# Designing a nanobody against MlaA

The target is the putative phospholipid-binding lipoprotein MlaA from Burkholderiales.

Target sequence: MNASFLSLAIVRKGARIVVGLALPLALAACATGPNADPRDPLEPYNRTVFKFNDAVDRAVLKPVAKGYVNTVPDPVRTSVSNFFGNLSDMWSTVNNLLQLKGQDTVESALRVTTNTVFGFGGLFDVATAMGIPRHKQDFGLTLGRWGVSPGPYFVLPLLGPSTIRDTAALPVDMLGSPIGQINDIPWRNGLTVGRVIDTRATLLPATDLLDQAALDKYLLARDAFLQLRTGGKREENYDNTDYSAEPAAAPAAPQPAQPAGPAQ

Starting nanobody, numbered sequentially like the target: QVQLQESGGGLVQAGGSLRLSCAASGSTDSILATGWYRQAPGKQRELLASILKSGAIDYADSVKDRFTISRDNAKNTVYLQINSLKPEDTAVYYCNSLSALGEPDFSTYWGQGTQVTVSS

The predicted pose of the binder on its target:
Amino acid sequence: MNASFLSLAIVRKGARIVVGLALPLALAACATGPNADPRDPLEPYNRTVFKFNDAVDRAVLKPVAKGYVNTVPDPVRTSVSNFFGNLSDMWSTVNNLLQLKGQDTVESALRVTTNTVFGFGGLFDVATAMGIPRHKQDFGLTLGRWGVSPGPYFVLPLLGPSTIRDTAALPVDMLGSPIGQINDIPWRNGLTVGRVIDTRATLLPATDLLDQAALDKYLLARDAFLQLRTGGKREENYDNTDYSAEPAAAPAAPQPAQPAGPAQ
Amino acid sequence: QVQLQESGGGLVQAGGSLRLSCAASGSTDSILATGWYRQAPGKQRELLASILKSGAIDYADSVKDRFTISRDNAKNTVYLQINSLKPEDTAVYYCNSLSALGEPDFSTYWGQGTQVTVSS
Repeated sequence: MNASFLSLAIVRKGARIVVGLALPLALAACATGPNADPRDPLEPYNRTVFKFNDAVDRAVLKPVAKGYVNTVPDPVRTSVSNFFGNLSDMWSTVNNLLQLKGQDTVESALRVTTNTVFGFGGLFDVATAMGIPRHKQDFGLTLGRWGVSPGPYFVLPLLGPSTIRDTAALPVDMLGSPIGQINDIPWRNGLTVGRVIDTRATLLPATDLLDQAALDKYLLARDAFLQLRTGGKREENYDNTDYSAEPAAAPAAPQPAQPAGPAQ
Repeated sequence: QVQLQESGGGLVQAGGSLRLSCAASGSTDSILATGWYRQAPGKQRELLASILKSGAIDYADSVKDRFTISRDNAKNTVYLQINSLKPEDTAVYYCNSLSALGEPDFSTYWGQGTQVTVSS
């Protein structure tokens, strides 16, 4: 008689039911505090990685960036930033084209051409002086234009805040980056380190303000990233942090706009 | 540009309560976080409570049991309910907002402060 086969079928059914119940319960156990946010179902993971990234930043990246600011004159640092900005504008031109943004594509291409030719390879930002606006883009935003929602908030080790969509876009951004096209390993790695240090240095004022304003650094950093990344009004200027090339948390590029508070 | 106006301070007996208000005006859509601070005479300003744009709330350990922060989005006003007041709570209370104005950066804005005095 087929008692052995019936017993096996019952065991397999029981295992499927147990697995089917365990998965929803595990998913329901994500992010459950009084401050739970539907955008951040992976909060326990994200907090752990954020703590690691913050420790690395405090131990290494922030001191190095401060040393850079203190030893390198401001005109030289501005030229370094302009050079990396020109490289970023090359990739932004491609992404503006992929998004079918005709004017933004033309203006981005003009920025690259003008700054490369008349700005000595991008050391001087002549295009901004001529009134050509910057249209910063990456492949994550291109996917967003094509209808892919950002998905859950996701903090990458060393690379900082992201989303599932933007993390999936990272390989394309790395391959599309002009630095990523360099075959000579010492030059590629040297430029990558230089870009990371320059970017962290430009973010020192912004990250200092965030550190002063937060009882919970993680929550404030998350809300700031999500507002800048997905906020409509700032998308033209701060629609993208440079987290695709950076090993640390990457808040928005800074320009201090307001004076200090009344009494410190 | 964000302007903050605190109100609701005053003199109160120990064990009493007050509700402080922080009314925001201007570019209030850009506010990422609103925090309540206090500065007692001769002491450094300390952050007591914060509320984020997302609605997330956090408190300093020293006041967690007695203070409650809340927000009315229709009025663009953040409240701090202060209960079981002690004489050591006597200070000037400040409202602060962290805003994402002036892209690419962040700015902070302070109110003028409101005095809270707790008599024993």

All structures and binding outcomes here are computed, not measured.

## S50N, F106W and Y109P

The binder's Phe106, in CDR3, rests against target Ala206, Leu210, Ala224 and Leu228. Ser50 grazes target Leu215, and Tyr109 has no lasting contact. Does this variant attach better?

No, predicted binding is about as before. Trp106 meets Ala206 and Leu209, and Asn50 hydrogen-bonds to the target's Ala213 backbone, but binder Lys53 loses its hydrogen bond to Gln227. Gains and losses may cancel.

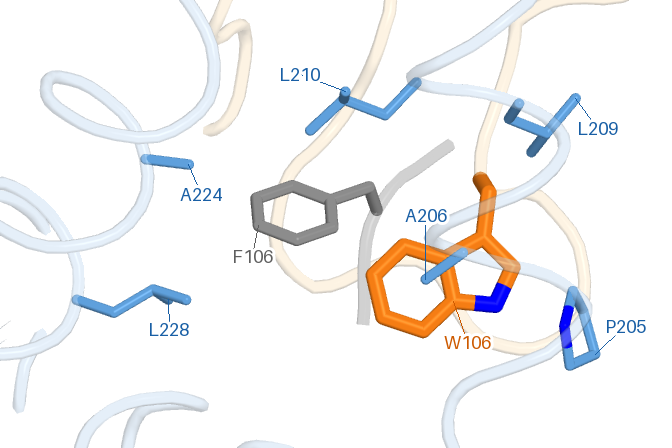
F106W near target Ala206, Leu209 and Leu210, with the old side chain gray, the new one orange and target residues blue. Dashes in these pictures mark polar contacts in a single prediction; the text counts only contacts that most of the models share.

## P104M, F106H and T108S

In CDR3, Pro104 contacts target Tyr238 and Pro254, Phe106 its hydrophobic patch, and Thr108 target Leu209. Do these substitutions make the binder less effective?

No, it is predicted to be equally effective. Met104 finds Leu203 and His106 keeps Ala206 and Leu210, while Ser108 only brushes Leu209. The patch seems to accept different aromatic rings.

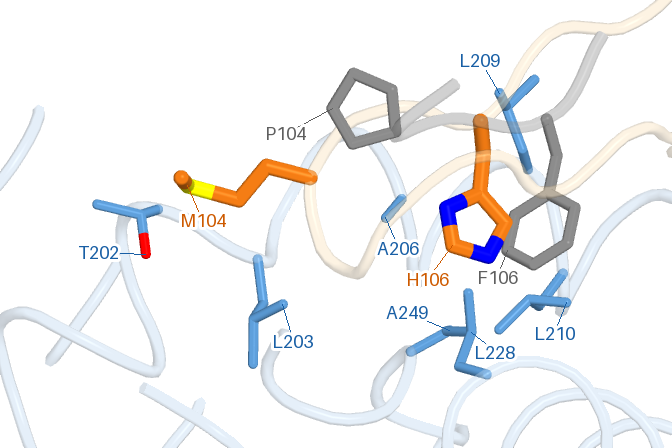
F106H and P104M near target Leu203, Ala206 and Leu210.

## E103D, P104G and D105E

Beside Pro104, binder Glu103 skims target Asn237 and Tyr238, and Asp105 contacts the target's tail from Pro254 to Ala257. Would these substitutions disrupt binding?

No, modelled binding looks undisturbed. Neither new acid holds a contact and Gly104 just grazes Leu228, so the tail contacts appear dispensable.

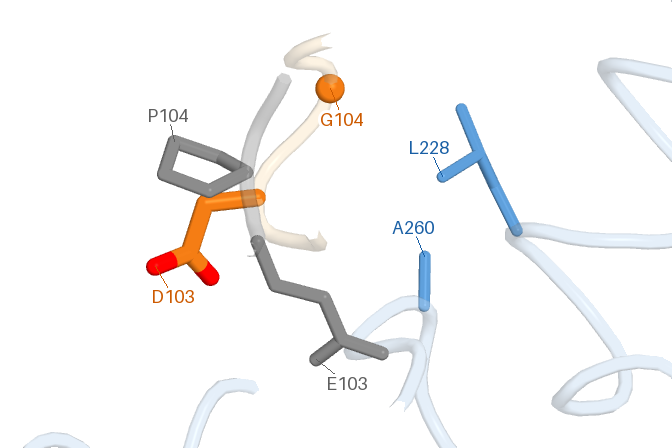
E103D and P104G near target Leu228 and Ala260, with the old binder overlaid on the new pose.

## K53R, P104G, D105E and F106Y

Lys53, in CDR2, hydrogen-bonds to target Gln227, while binder residues 104 to 106 touch the tail and hydrophobic patch. Is this variant stronger, weaker or unchanged?

It is a stronger binder in the prediction and becomes the parent. The pose shifts, with Arg53 against Gln227 and Tyr106 against Ala206 and Leu210. P104G and D105E brought no gain alongside E103D, hinting at Arg53 or Tyr106, but the contacts offer no clear explanation.

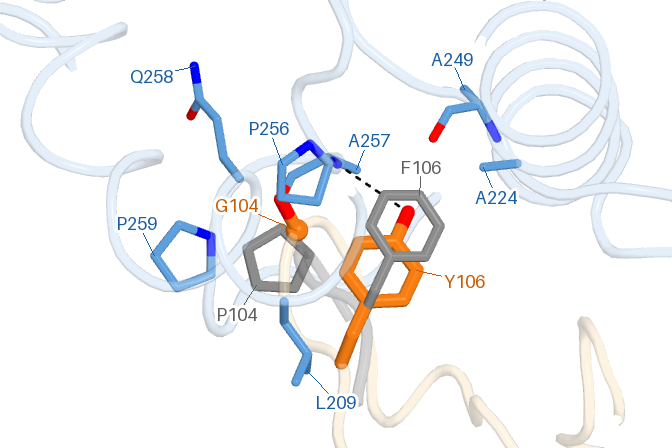
F106Y and P104G near target Leu209, Ala224 and Ala249.

## L52V, G102A, E103Y and Y106I

The parent's Leu52, in CDR2, sits against target Leu219, Leu220 and Asp223. Glu103 now forms a salt bridge with target Lys136, Tyr106 covers Ala206 and Leu210, and Gly102 is free. Does the variant attach better?

No, it is predicted to attach far less well. Val52 misses Leu219, Tyr103 loses the salt bridge, and Ile106 only brushes Leu228. Hydrogen bonds gained in CDR2 apparently cannot offset these losses.

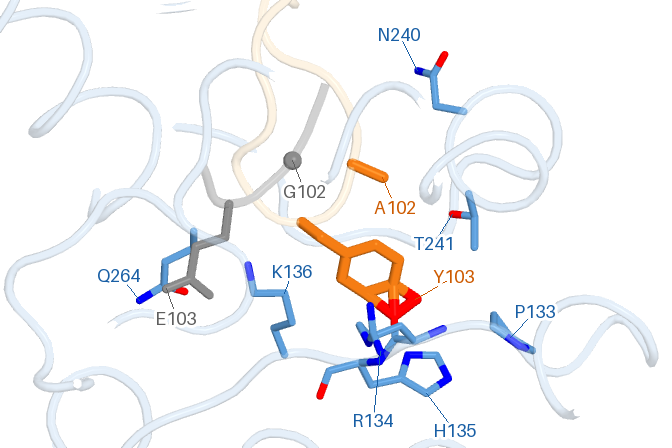
E103Y and G102A near target Lys136 and Asn240, with the old binder overlaid on the new pose.

## S30N, I57V and D58V

In CDR2, Asp58 touches target Leu215 close to the like-charged Asp216, and Ile57's backbone hydrogen-bonds to target Asn35. Ser30, in CDR1, has no stable contact. Is the variant less effective?

No, it is predicted to be more effective and becomes the parent. Val58 lies against Leu215 and Asp216, Val57 keeps the backbone bond, and Asn30 grazes Gln227. Removing charge repulsion plausibly helps, though no variant tests D58V alone.

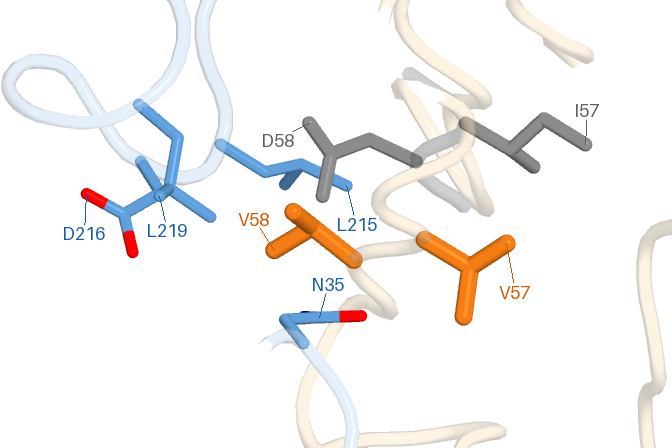
D58V and I57V near target Asn35, Leu215 and Asp216.

## L98F, E103W, G104W and T108V

In CDR3, Leu98 contacts target Leu209, Leu210 and Leu220, and Thr108 shares Leu209. Glu103 pairs with target Lys136, and Gly104 skims Leu203 and Ala206. Would these substitutions disrupt binding?

Yes, predicted binding weakens. All three new aromatics find hydrophobic partners, but the salt bridge goes, Val108 loosens from Leu209, and binder Tyr106 leaves Leu210. The added bulk may displace a well-fitted loop.

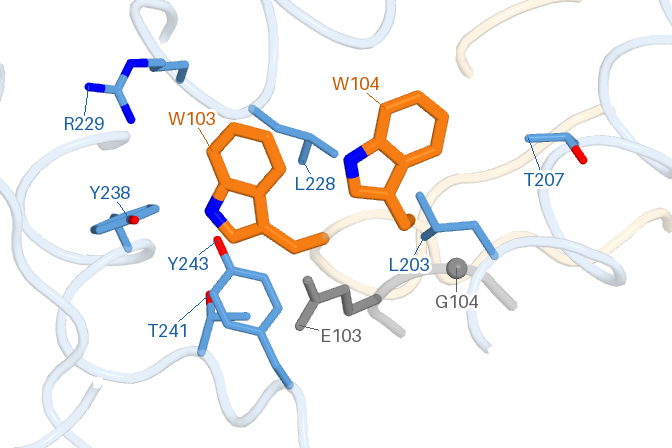
E103W and G104W near target Leu203, Leu228 and Tyr238.

## A33G, L52G, G102L and G104P

Binder Ala33, in CDR1, grazes target Leu220, which Leu52 also contacts. Gly102 is free and Gly104 lies lightly against target Leu203 and Ala206. Is the variant stronger, weaker or unchanged?

It is predicted to be much weaker, and no reliable binding pose emerges. Stripping away Leu52's side chain may remove an anchor, while replacing both glycines could restrict CDR3.

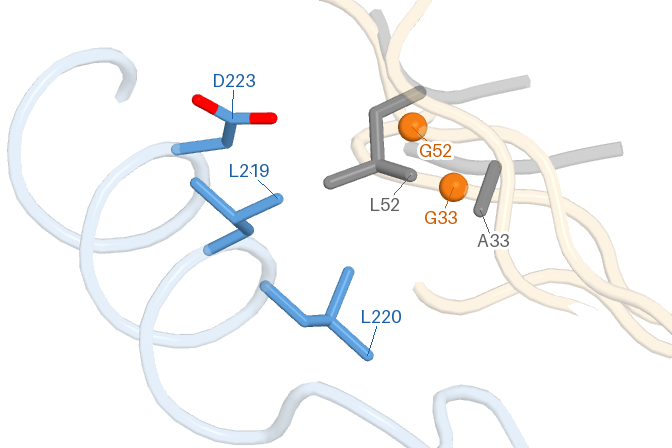
L52G and A33G near target Leu219, Leu220 and Asp223.

## L98F, G102D, E103P and Y106G

The binder's Leu98 and Tyr106 both contact target Leu210 and its hydrophobic neighbors, Glu103 pairs with Lys136, and Gly102 has no partner. Does this variant attach better?

No, modelled attachment is far poorer. Phe98 adds Ala213, but Asp102, Pro103 and Gly106 hold nothing, and binder Thr108 leaves Leu209. Losing the ring at 106 probably contributes by uncovering the hydrophobic patch.

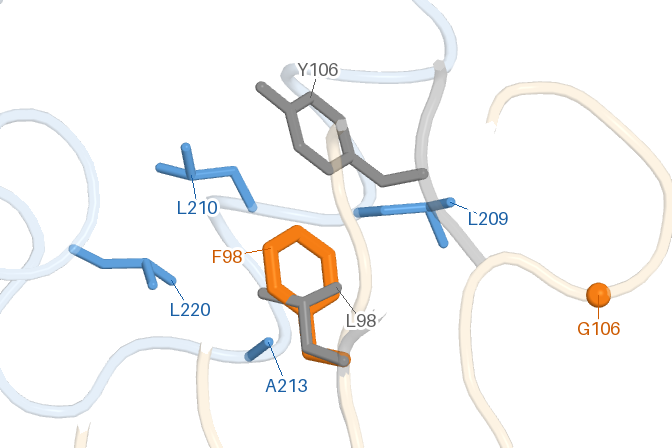
L98F and Y106G near target Leu209, Leu210, Ala213 and Leu220, with the old binder overlaid on the new pose.

## L32Q, A33L, G104E and T108P

Leu32, in CDR1, rests against target Ala224 and Gln227. Binder Ala33 and Gly104 touch Leu220 and Leu203 lightly, and Thr108 contacts Leu209. Do these substitutions make the binder less effective?

Yes, it is predicted to be less effective. Gln32 hydrogen-bonds to Gln227 but gives up Ala224, and Leu33 meets Leu220 as binder Leu98 loses it. Glu104 also puts a charge against Leu203. Polar groups may suit these nonpolar spots poorly.

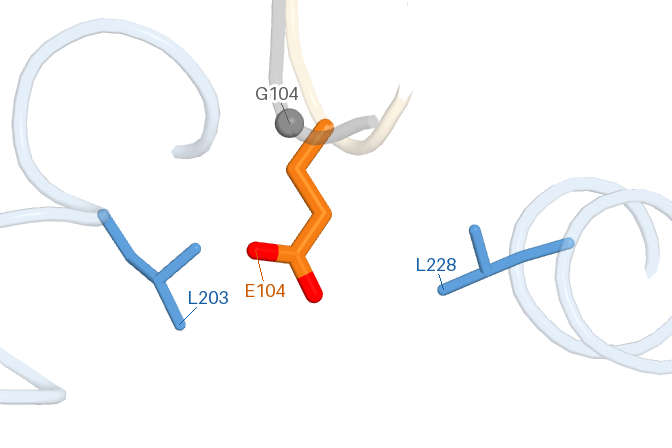
G104E near target Leu203 and Leu228, with the old binder overlaid on the new pose.

## A33Q, V57R and A100L

Binder Ala33 and Ala100, the latter in CDR3, just reach target Leu220 and Gln227 respectively. Val57 makes the backbone bond to Asn35. Would these substitutions disrupt binding?

No, they enhance predicted binding, and this variant becomes the parent. Gln33 contacts Leu220 and hydrogen-bonds to the Ala213 backbone, Leu100 spans Ala224, Gln227 and Leu228, and Arg57 preserves the Asn35 bond. Longer side chains likely fill space the alanines left empty, though their separate effects are unknown.

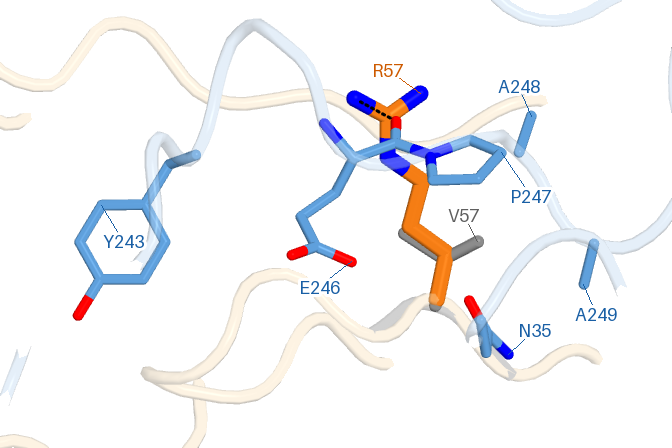
V57R near target Asn35, Tyr243 and Glu246, with the old binder overlaid on the new pose.

## S50K, R53P and R57P

In CDR2, Ser50 brushes target Leu215, Arg53 lies along Gln227, and Arg57 bonds to Asn35. Is this variant stronger, weaker or unchanged?

It is much weaker in the prediction. Lys50 reaches Leu215, but Pro53 makes only faint contact, and Pro57, lacking a backbone NH, loses the hydrogen bond. Binder Leu52 also leaves Leu220, suggesting that the prolines distort the loop.

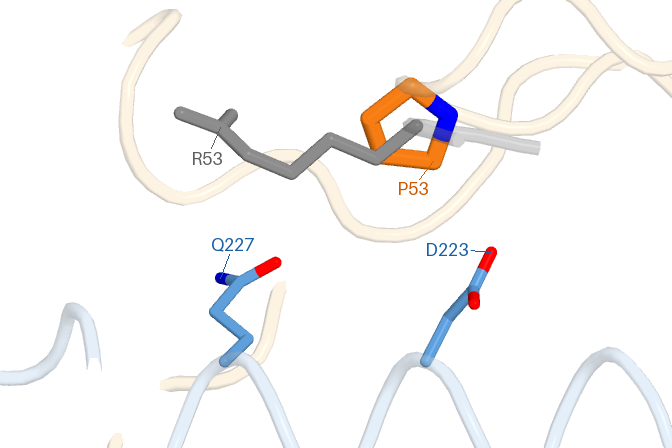
R53P near target Asp223 and Gln227, with the old binder overlaid on the new pose.

## L32G, L52F, S54N and G104Q

Binder Leu32 and Leu52 both contact target Leu220 and Asp223, and Ser54 hydrogen-bonds to Asp223 through backbone and side chain. Gly104 skims target Leu203. Does the variant attach better?

No, it is expected to attach far less well. Gly32 merely grazes Gln227, Phe52 keeps Leu219 and Leu220 but not Asp223, and Asn54 switches to target Asp37. Gln104 contacts Leu203. Losing the grip around Asp223 is a likely cause.

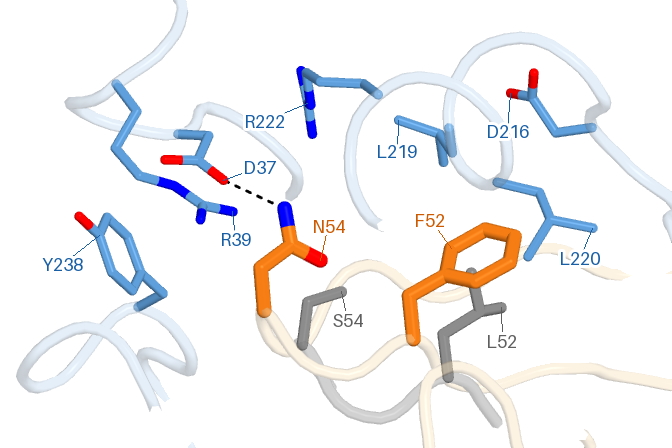
S54N and L52F near target Asp37, Leu219 and Leu220.

## L101D, G102P and S107D

In CDR3, Leu101 and Ser107 have no lasting contacts, and Gly102 brushes target Leu228. Is the variant less effective?

No, predicted binding is about equal, so the parent stays. Asp101 and Pro102 only graze Leu228, and Asp107 is free. Binder Glu103 loses its salt bridge while Leu100 gains a backbone bond to Gln227, suggesting the bridge is not essential.

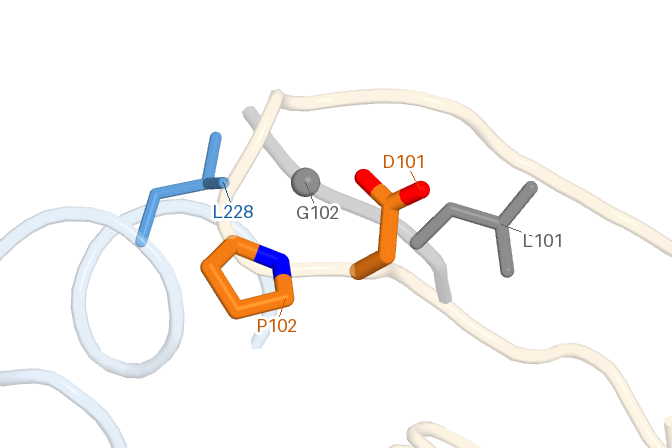
G102P and L101D near target Leu228.

## The resulting design

The best design carries forward S30N, A33Q, K53R, I57R (by way of valine), D58V, A100L, P104G, D105E and F106Y. It is predicted to bind far better than the start, with a confidently modelled interface.

Final sequence: QVQLQESGGGLVQAGGSLRLSCAASGSTDNILQTGWYRQAPGKQRELLASILRSGARVYADSVKDRFTISRDNAKNTVYLQINSLKPEDTAVYYCNSLSLLGEGEYSTYWGQGTQVTVSS

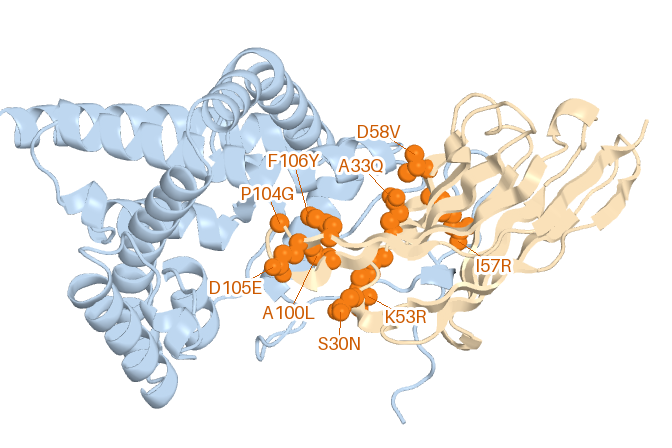
The final complex, with the target pale blue, the binder pale orange and side chains that differ from the start as orange spheres.

## What the target wants

Since the substitutions came in groups, lessons about single positions are inferences. The predictions favor hydrophobic coverage of the target's helical surface from Ala206 to Leu228, using binder leucines at 32, 52, 98 and 100 and an aromatic ring at 106. Every variant replacing Leu52 fares far worse, as do both that remove the ring.

Around this core, they favor hydrogen bonds from binder Ser54 to target Asp223, from Gln33 to the Ala213 backbone, and from the backbones of residues 30 and 57 to Gln227 and Asn35. An uncharged side chain such as valine suits binder position 58, beside target Asp216.

The predictions disfavor prolines in CDR2, glycine at the hydrophobic anchors, and several bulky additions to CDR3 at once. Contacts with the target's tail appear unnecessary.